The target is a NIPSNAP domain-containing protein from Staphylococcaceae, possibly a single domain of it. Its binding site spans strands, helices and loops, where nonpolar patches lie among many acidic side chains. A 63-residue minibinder meets it mainly through its first and third helices.

Target sequence: MRVELTKFRVKPGKSERVDEWFEYMHNHMDDVLLGLEGEKMYVETIFRERFDNREYLYWYSVQDDDNPEAIEDAYIDQKHIDFMNECIDKTFRPDDMEAEVMMMPEKVRDVMK

Starting binder: HRLSRATIFFIAASFVGDNPNASDKEALKLFEKFLKKNFSSEENKKRLRKSYKRIMKARRRAQ

This is the structural model for those sequences.
């Protein structure tokens, strides 16, 4: 089992557009979950932080140790890509954080296959 | 250093967004130059290339 956490920065002035992005995901959860299936992801969670007059998104995922990259021809929601390009600050290098401890009960791990 | 899958996807998607009018051949050529200039890990470059091709194909189907 692999967990990843990546920090992104939101472009100045895009806070409301991020709100719309998250509302879109909530309202299209079937499309979101189809994308996760194509990416072979078990869990994804996005956290938002306001810090020092900037906003950051933290993208958390749980995936298989041997999980290959996405399935060929897997579904990709084009609105998701559009939101990302509009909201995420390309001048801020994404920050991949090291996972130190993963605490996952056996019964939970057993259903992630 | 192995990049996260979120970072791989973000970089590839950003590059597609930066080059919206390029033909598939031109876009891939530009992306290969970008990879050579900015990344040293062959595994990360392979992963980026695969993600980029997948995103381009998906956008083509959506048009």
């Amino acid at each position: 089992m692999r967990v990843e956490l990546t920090k992104f920065r939101v472009k100045p002035g895009k806070s409301e557009r991020v709100d719309e992005w998250f509302e879109y995901m909530h309202n299209h959860m079937d499309d979101v979950l189809l994308g996760l299936e194509g990416e072979k992801m078990y869990v994804e969670t996005i956290f938002r932080e306001r810090f020092d007059n900037r906003e950051y998104l933290y993208w958390y995922s749980v995936q298989d140790d041997d999980n290959p990259e996405a399935i060929e021809d897997a579904y990709i929601d084009q609105k998701h890509i559009d939101f990302m390009n509009e909201c995420i600050d390309k001048t801020f290098r994404p920050d991949d954080m090291e996972a130190e401890v993963m605490m996952m009960p056996e019964k939970v791990r057993d259903v992630m296959k | 250093h192995r990049l996260s899958r979120a970072t791989i996807f973000f970089i590839a998607a950003s590059f597609v967004g930066d080059n919206p009018n390029a033909s598939d051949k031109e876009a891939l050529k530009l992306f290969e130059k970008f990879l050579k200039k900015n990344f040293s890990s062959e595994e990360n470059k392979k992963r980026l290339r695969k993600s980029y091709k997948r995103i381009m194909k998906a956008r083509r189907r959506a048009q």

All structures and outcomes described here are model predictions, not experimental results. Every replacement is made in the binder, on the best design so far, and is judged against that design.

## Trial 1

Arginine 5, which forms a salt bridge with target Glu39 and lies against Met41 and Gln63, is changed to lysine. The variant is predicted to keep the same affinity and is not retained. Lysine loses the salt bridge but preserves the packing and a backbone hydrogen bond to target Glu4, which may suffice.

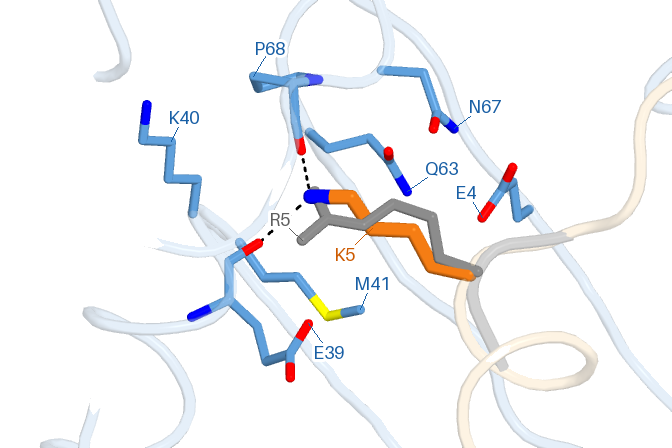
Arginine 5 to lysine near target Glu4, Glu39 and Gln63, with the old side chain gray, the new one orange and target residues blue. The close-ups each come from a single predicted structure, whose polar contacts are dashed; the discussion ignores those that don't recur across predictions.

## Trial 2

Arginine 59, which hydrogen-bonds to target Gln78 and pairs with Asp82, becomes tyrosine. The replacement spares predicted affinity and is set aside. Tyrosine rests on target Gln78 and Ile81 and hydrogen-bonds to Asp82, perhaps offsetting the lost charge pair.

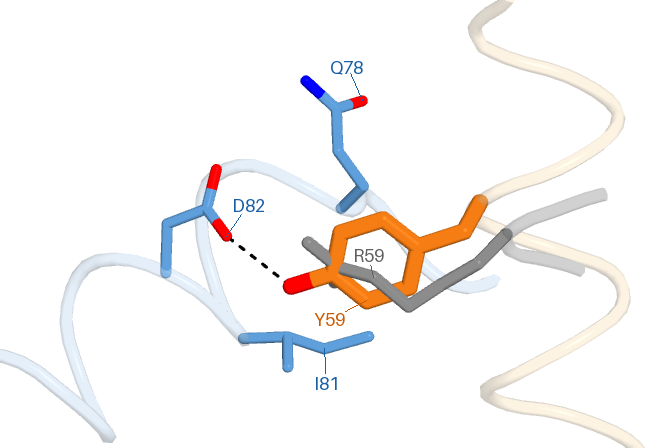
Arginine 59 to tyrosine, with target Gln78, Ile81 and Asp82.

## Trial 3

Alanine 13, in the first helix, sits against target Met84 and makes a backbone hydrogen bond to Asn85. Introducing histidine here sharply lowers predicted affinity, so alanine stays. The ring reaches target Ile76, Ile81 and Met84, but the bond to Asn85 disappears. A bulky, polar group probably fits this nonpolar space poorly.

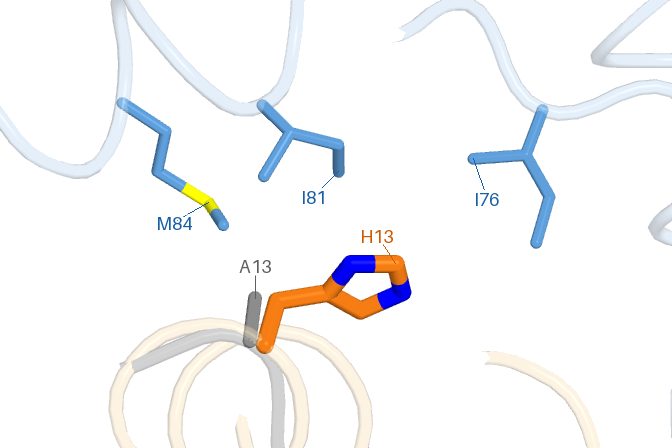
Alanine 13 to histidine, with target Ile76, Ile81 and Met84.

## Trial 4

Arginine 47, in the third helix, only grazes target Glu69 and is changed to methionine. For this variant, predicted affinity improves, and it becomes the best design so far. Methionine settles against target Asn67 and Ile71, while binder Ala6 and Phe9 gain packing. A flexible, nonpolar chain plausibly helps where the charge had no steady partner.

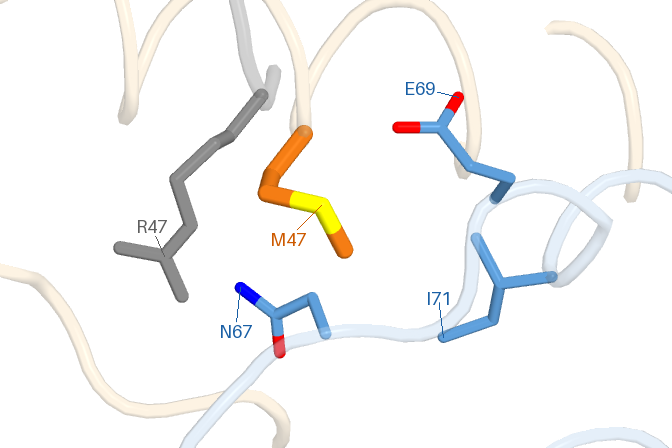
Arginine 47 to methionine, with target Asn67, Glu69 and Ile71.

## Trial 5

This trial changes alanine 13 to glycine and lysine 46 to arginine. The old residues make, respectively, a backbone hydrogen bond to target Asn85 and a salt bridge with Glu69. The variant is expected to lose affinity and is dropped. Both interactions survive, although some packing elsewhere is lost. Glycine may loosen the helix, but neither replacement is tested alone.

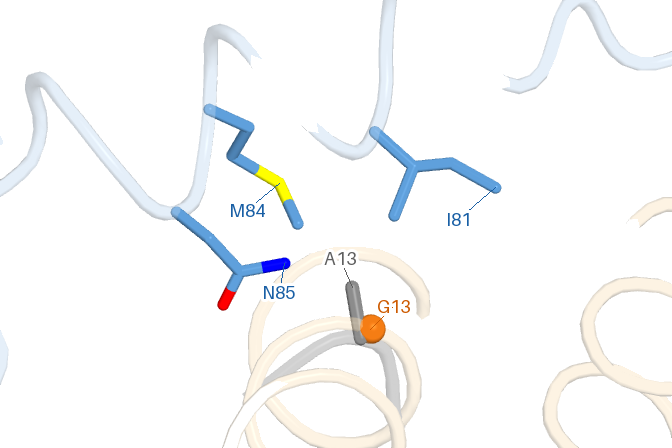
Alanine 13 to glycine, with target Ile81, Met84 and Asn85.

## Trial 6

Serine 51, which has no steady target contact, becomes alanine, and arginine 54 becomes lysine. The arginine pairs with target Glu39, lies against Ile76 and hydrogen-bonds to the backbone of Ala74 and Tyr75. The two replacements compromise predicted affinity and are discarded. Ala51 just brushes target Ile71, while Lys54 bonds to the backbone of Glu72 and Ala74 but loses Glu39, Tyr75 and Ile76. Arginine's broader, branched tip may be needed to span these partners, though its role is not isolated.

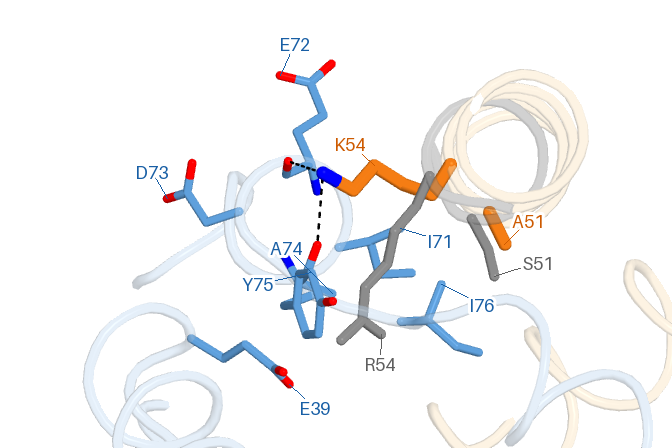
Arginine 54 to lysine and serine 51 to alanine, with target Glu39 and Ile71 through Ile76.

## Trial 7

Lysine 50 and serine 51 both change to alanine. The lysine forms salt bridges with target Glu69 and Glu72 and touches Ile71, whereas the serine has no regular partner. Introducing the two alanines raises predicted affinity, and both are carried forward with Met47.

Ala50 nestles against target Pro68, Ile71 and Glu72, and Ala51 makes only glancing contact with Ile71. Binder Arg5 gains a salt bridge with target Asp66 and hydrogen bonds to the backbone of Asp64 and Asp65. Small, helix-favoring residues may let this stretch of the target fit more closely, outweighing exposed salt bridges. The gain belongs to the pair.

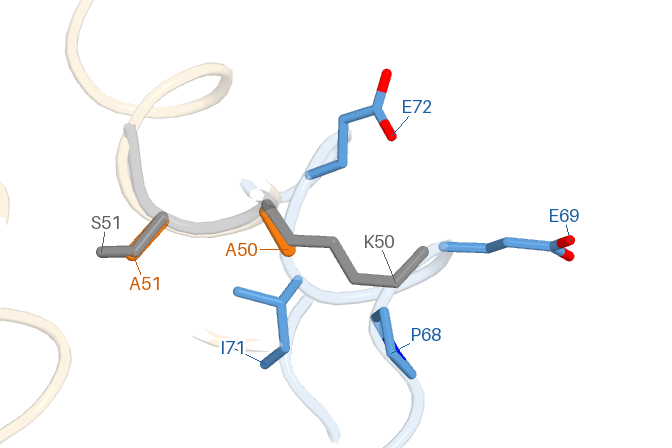
Lysine 50 and serine 51 to alanine, with target Pro68, Glu69, Ile71 and Glu72.

## Trial 8

Alanine 13, bonded through its backbone to target Asn85, becomes methionine, and alanine 50, against target Pro68, Ile71 and Glu72, becomes threonine. Predicted affinity declines steeply, and both alanines stay. Met13 keeps the Asn85 bond and reaches the same nonpolar residues as histidine did, while Thr50 loses Pro68. Crowding at position 13 would fit both trials, but the branched threonine may also contribute.

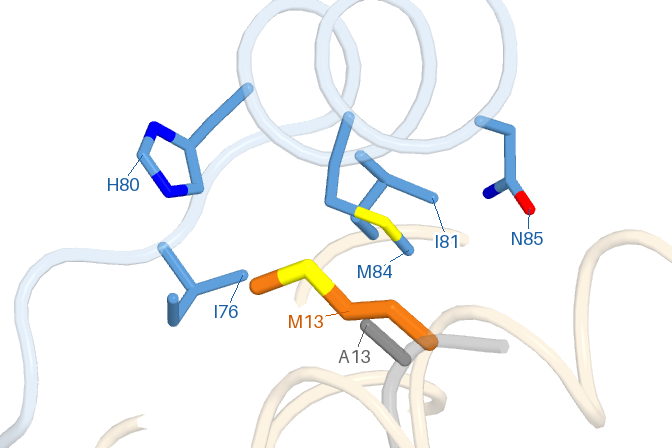
Alanine 13 to methionine, with target Ile76, His80, Ile81, Met84 and Asn85.

## Trial 9

Alanine 58, resting on target Ile76, changes to valine, and arginine 59, now bonded through its backbone to target Gln78, changes to glutamate. The variant is predicted to lose much of its affinity and is not kept. Valine adds contacts with target Gln78 and Ile81, and glutamate hydrogen-bonds to Gln78, but binder Arg61 loses its target contacts. Valine might wedge the helix away, or glutamate might be repelled by the acidic surface.

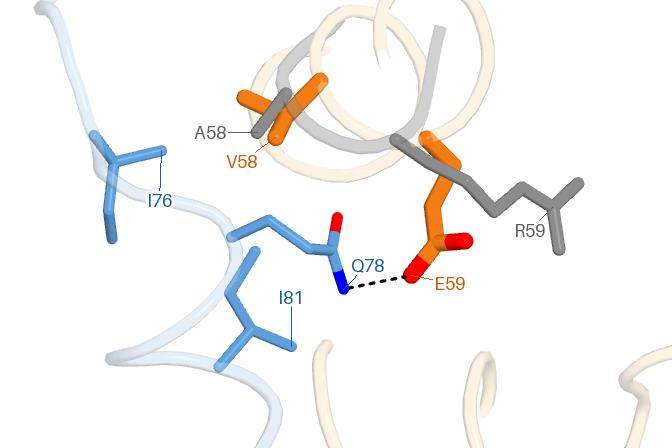
Alanine 58 to valine and arginine 59 to glutamate, with target Ile76, Gln78 and Ile81.

## Trial 10

Phenylalanine 9, on target Ile76, Ile81 and Met84, becomes isoleucine. Phenylalanine 10, among target Phe8, Met84, Ile88, Lys90 and Pro94, becomes tyrosine. The replacements leave predicted affinity much the same and are not adopted. Ile9 touches only Met84, while Tyr10 keeps every partner except Lys90. The remaining hydrophobic packing appears sufficient.

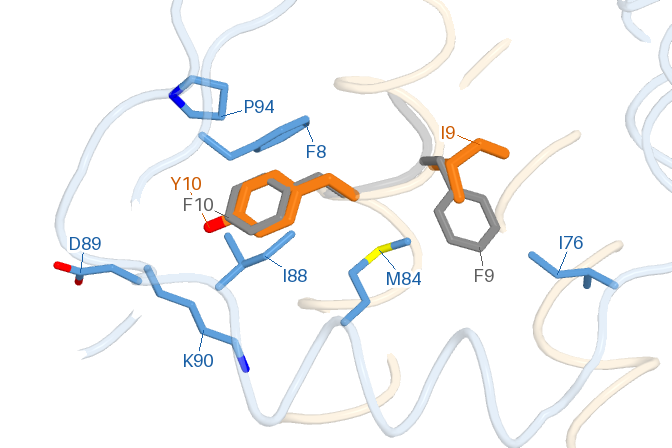
Phenylalanine 9 to isoleucine and phenylalanine 10 to tyrosine, with target residues including Phe8, Met84 and Ile88.

## Trial 11

Arginine 5 changes to asparagine and isoleucine 55 to valine. The arginine pairs with target Asp66 and makes several hydrogen bonds, and the isoleucine touches target Ile81. Introducing both maintains predicted affinity, and neither is retained. Val55 still meets Ile81, while Asn5 bonds only to target Gln63 and, through its backbone, Glu4. That backbone bond, common to every residue tried here, may matter more than the charge.

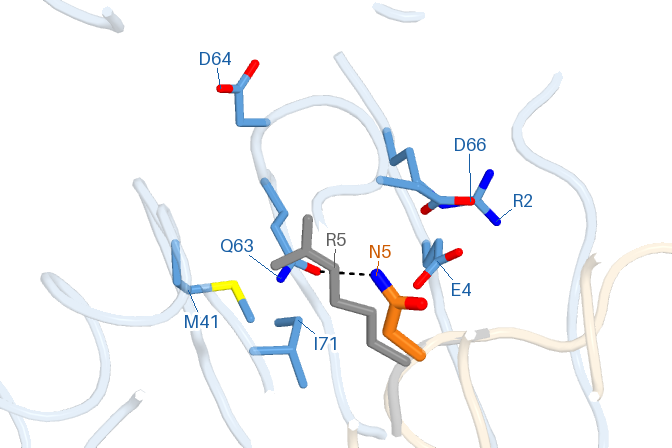
Arginine 5 to asparagine, with target residues including Glu4, Gln63 and Asp66.

## Trial 12

Arginine 61, which lies on target Tyr75 and hydrogen-bonds to the backbone of Ile76, becomes lysine. Predicted affinity holds steady, and the design is left unchanged. Lysine finds no lasting partner, suggesting that these contacts near the binder's end contribute little.

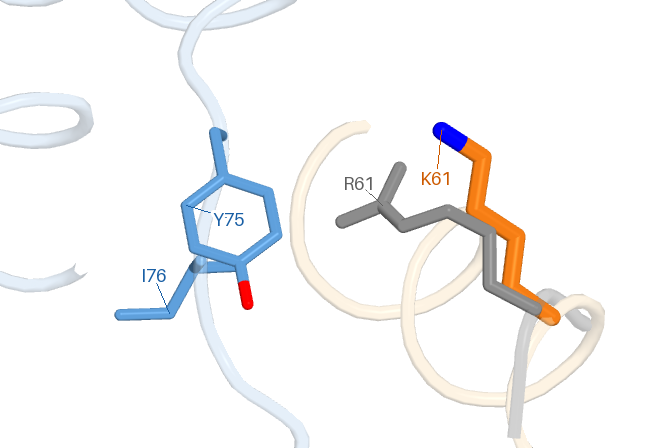
Arginine 61 to lysine, with target Tyr75 and Ile76.

## Trial 13

Histidine 1, only lightly touching target Asp96, changes to lysine. The variant is expected to retain the same affinity and is set aside. Lysine makes no consistent contact, perhaps because the terminus is too mobile to hold a salt bridge.

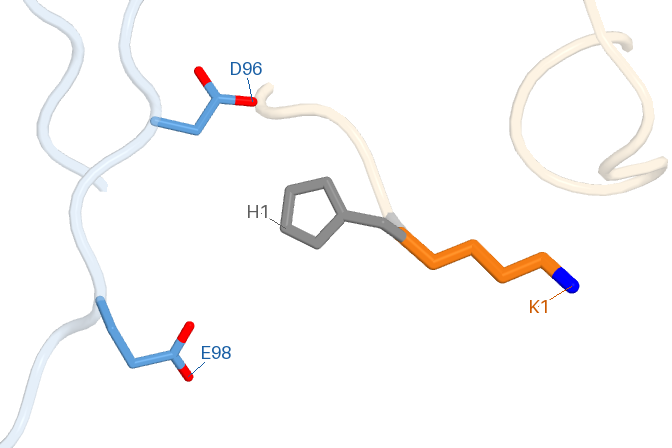
Histidine 1 to lysine, with target Asp96 and Glu98.

## Trial 14

Isoleucine 55, against target Ile81, changes to valine on its own. The replacement spares predicted affinity and is not carried forward. Valine preserves the contact, so the extra carbon seems dispensable.

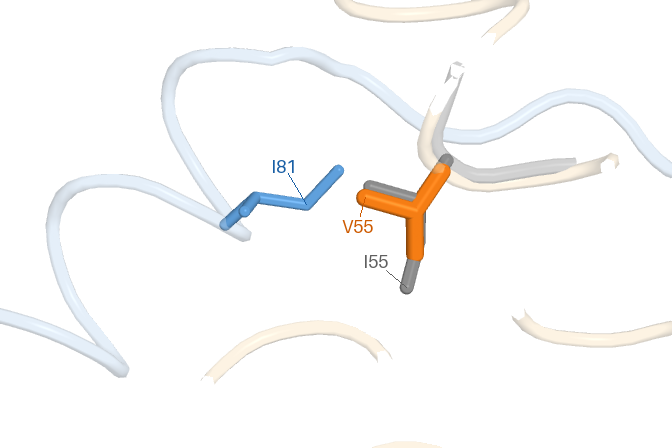
Isoleucine 55 to valine, with target Ile81.

## Trial 15

Phenylalanine 9, covering target Ile76, Ile81 and Met84, becomes leucine. Introducing leucine keeps predicted affinity level, and phenylalanine stays. Leucine holds Ile76 and Met84, while binder Ala13 picks up Ile81. As with isoleucine, a nonpolar chain seems adequate without a ring.

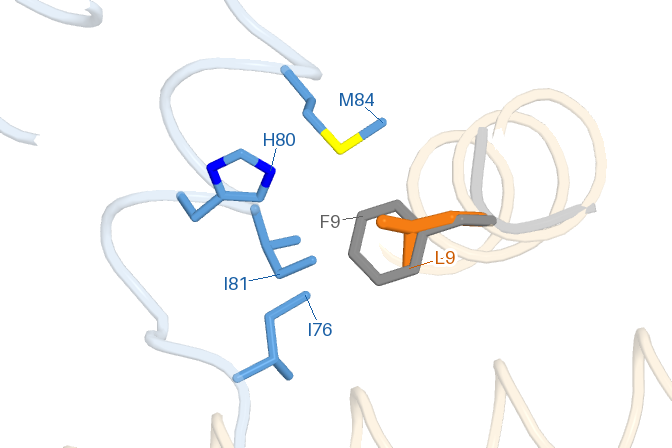
Phenylalanine 9 to leucine, with target Ile76, His80, Ile81 and Met84.

## Trial 16

Methionine 47, now against target Asp66 and Pro68, returns to arginine, and isoleucine 55, on target Ile81, changes to valine. Predicted affinity holds steady, and the variant is not adopted. Valine keeps its contact, and arginine forms a salt bridge with Asp66. Methionine's earlier advantage may therefore depend on context, since arginine now has a partner.

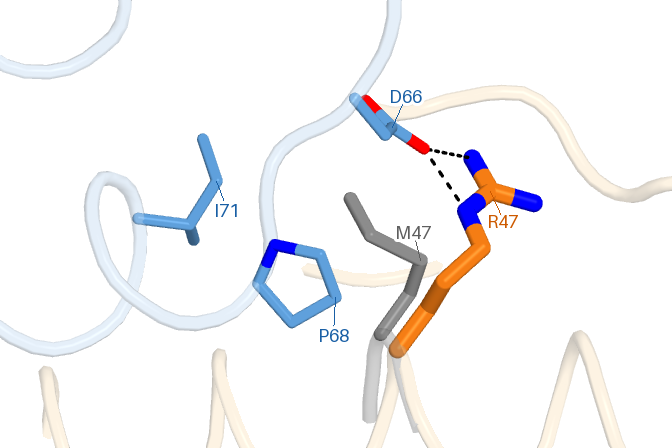
Methionine 47 to arginine, with target Asp66, Pro68 and Ile71.

## Trial 17

Serine 14, against target Lys90, becomes alanine. Lysine 57, which pairs with target Asp73 and bonds to the backbone of Glu72, becomes arginine. The variant is predicted to keep the same affinity and is not retained. All these interactions persist, probably because size at position 14 and charge at position 57 are conserved.

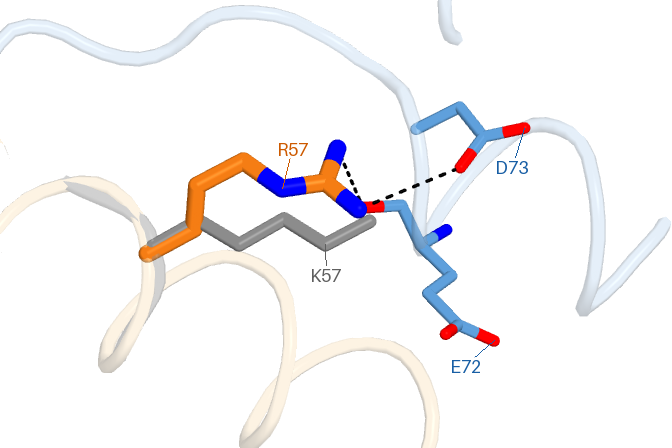
Lysine 57 to arginine, with target Glu72 and Asp73.

## The final design and the target's preferences

The best design overall comes from trial 7 and carries arginine 47 to methionine, lysine 50 to alanine and serine 51 to alanine. It is predicted to bind far better than the starting binder, with a confidently modelled interface.

Final binder: HRLSRATIFFIAASFVGDNPNASDKEALKLFEKFLKKNFSSEENKKMLRAAYKRIMKARRRAQ

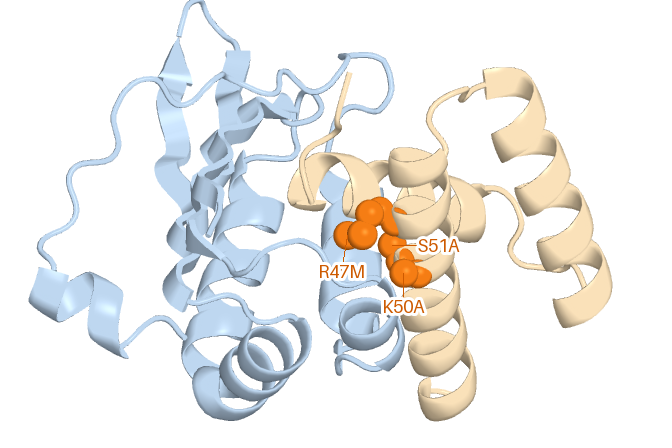
The final complex, with the target pale blue, the binder pale orange and side chains that differ from the start as orange spheres.

In the binder's first helix, the predictions favor a hydrophobic residue at position 9 against target Ile76 and Met84, and an aromatic one at position 10, the only kind tried, between target Phe8 and Ile88. Alanine is preferred at position 13, where histidine is costly and glycine and methionine appear only in poorer variants. Binder Ser4, Ala6, Thr7 and Asp18 also engage the target but are untested.

In the third helix, the predictions favor alanines at positions 50 and 51 beside target Ile71, with methionine or, in that setting, arginine at 47. Arginine at 54 and a basic residue at 57 complement target Glu39 and Asp73. Binder positions 1, 5, 55 and 61 tolerate the replacements tried. The main things to avoid are bulk at position 13, valine 58 together with glutamate 59 and, less certainly, lysine at 54. Close fit appears to count for more than added contacts or salt bridges.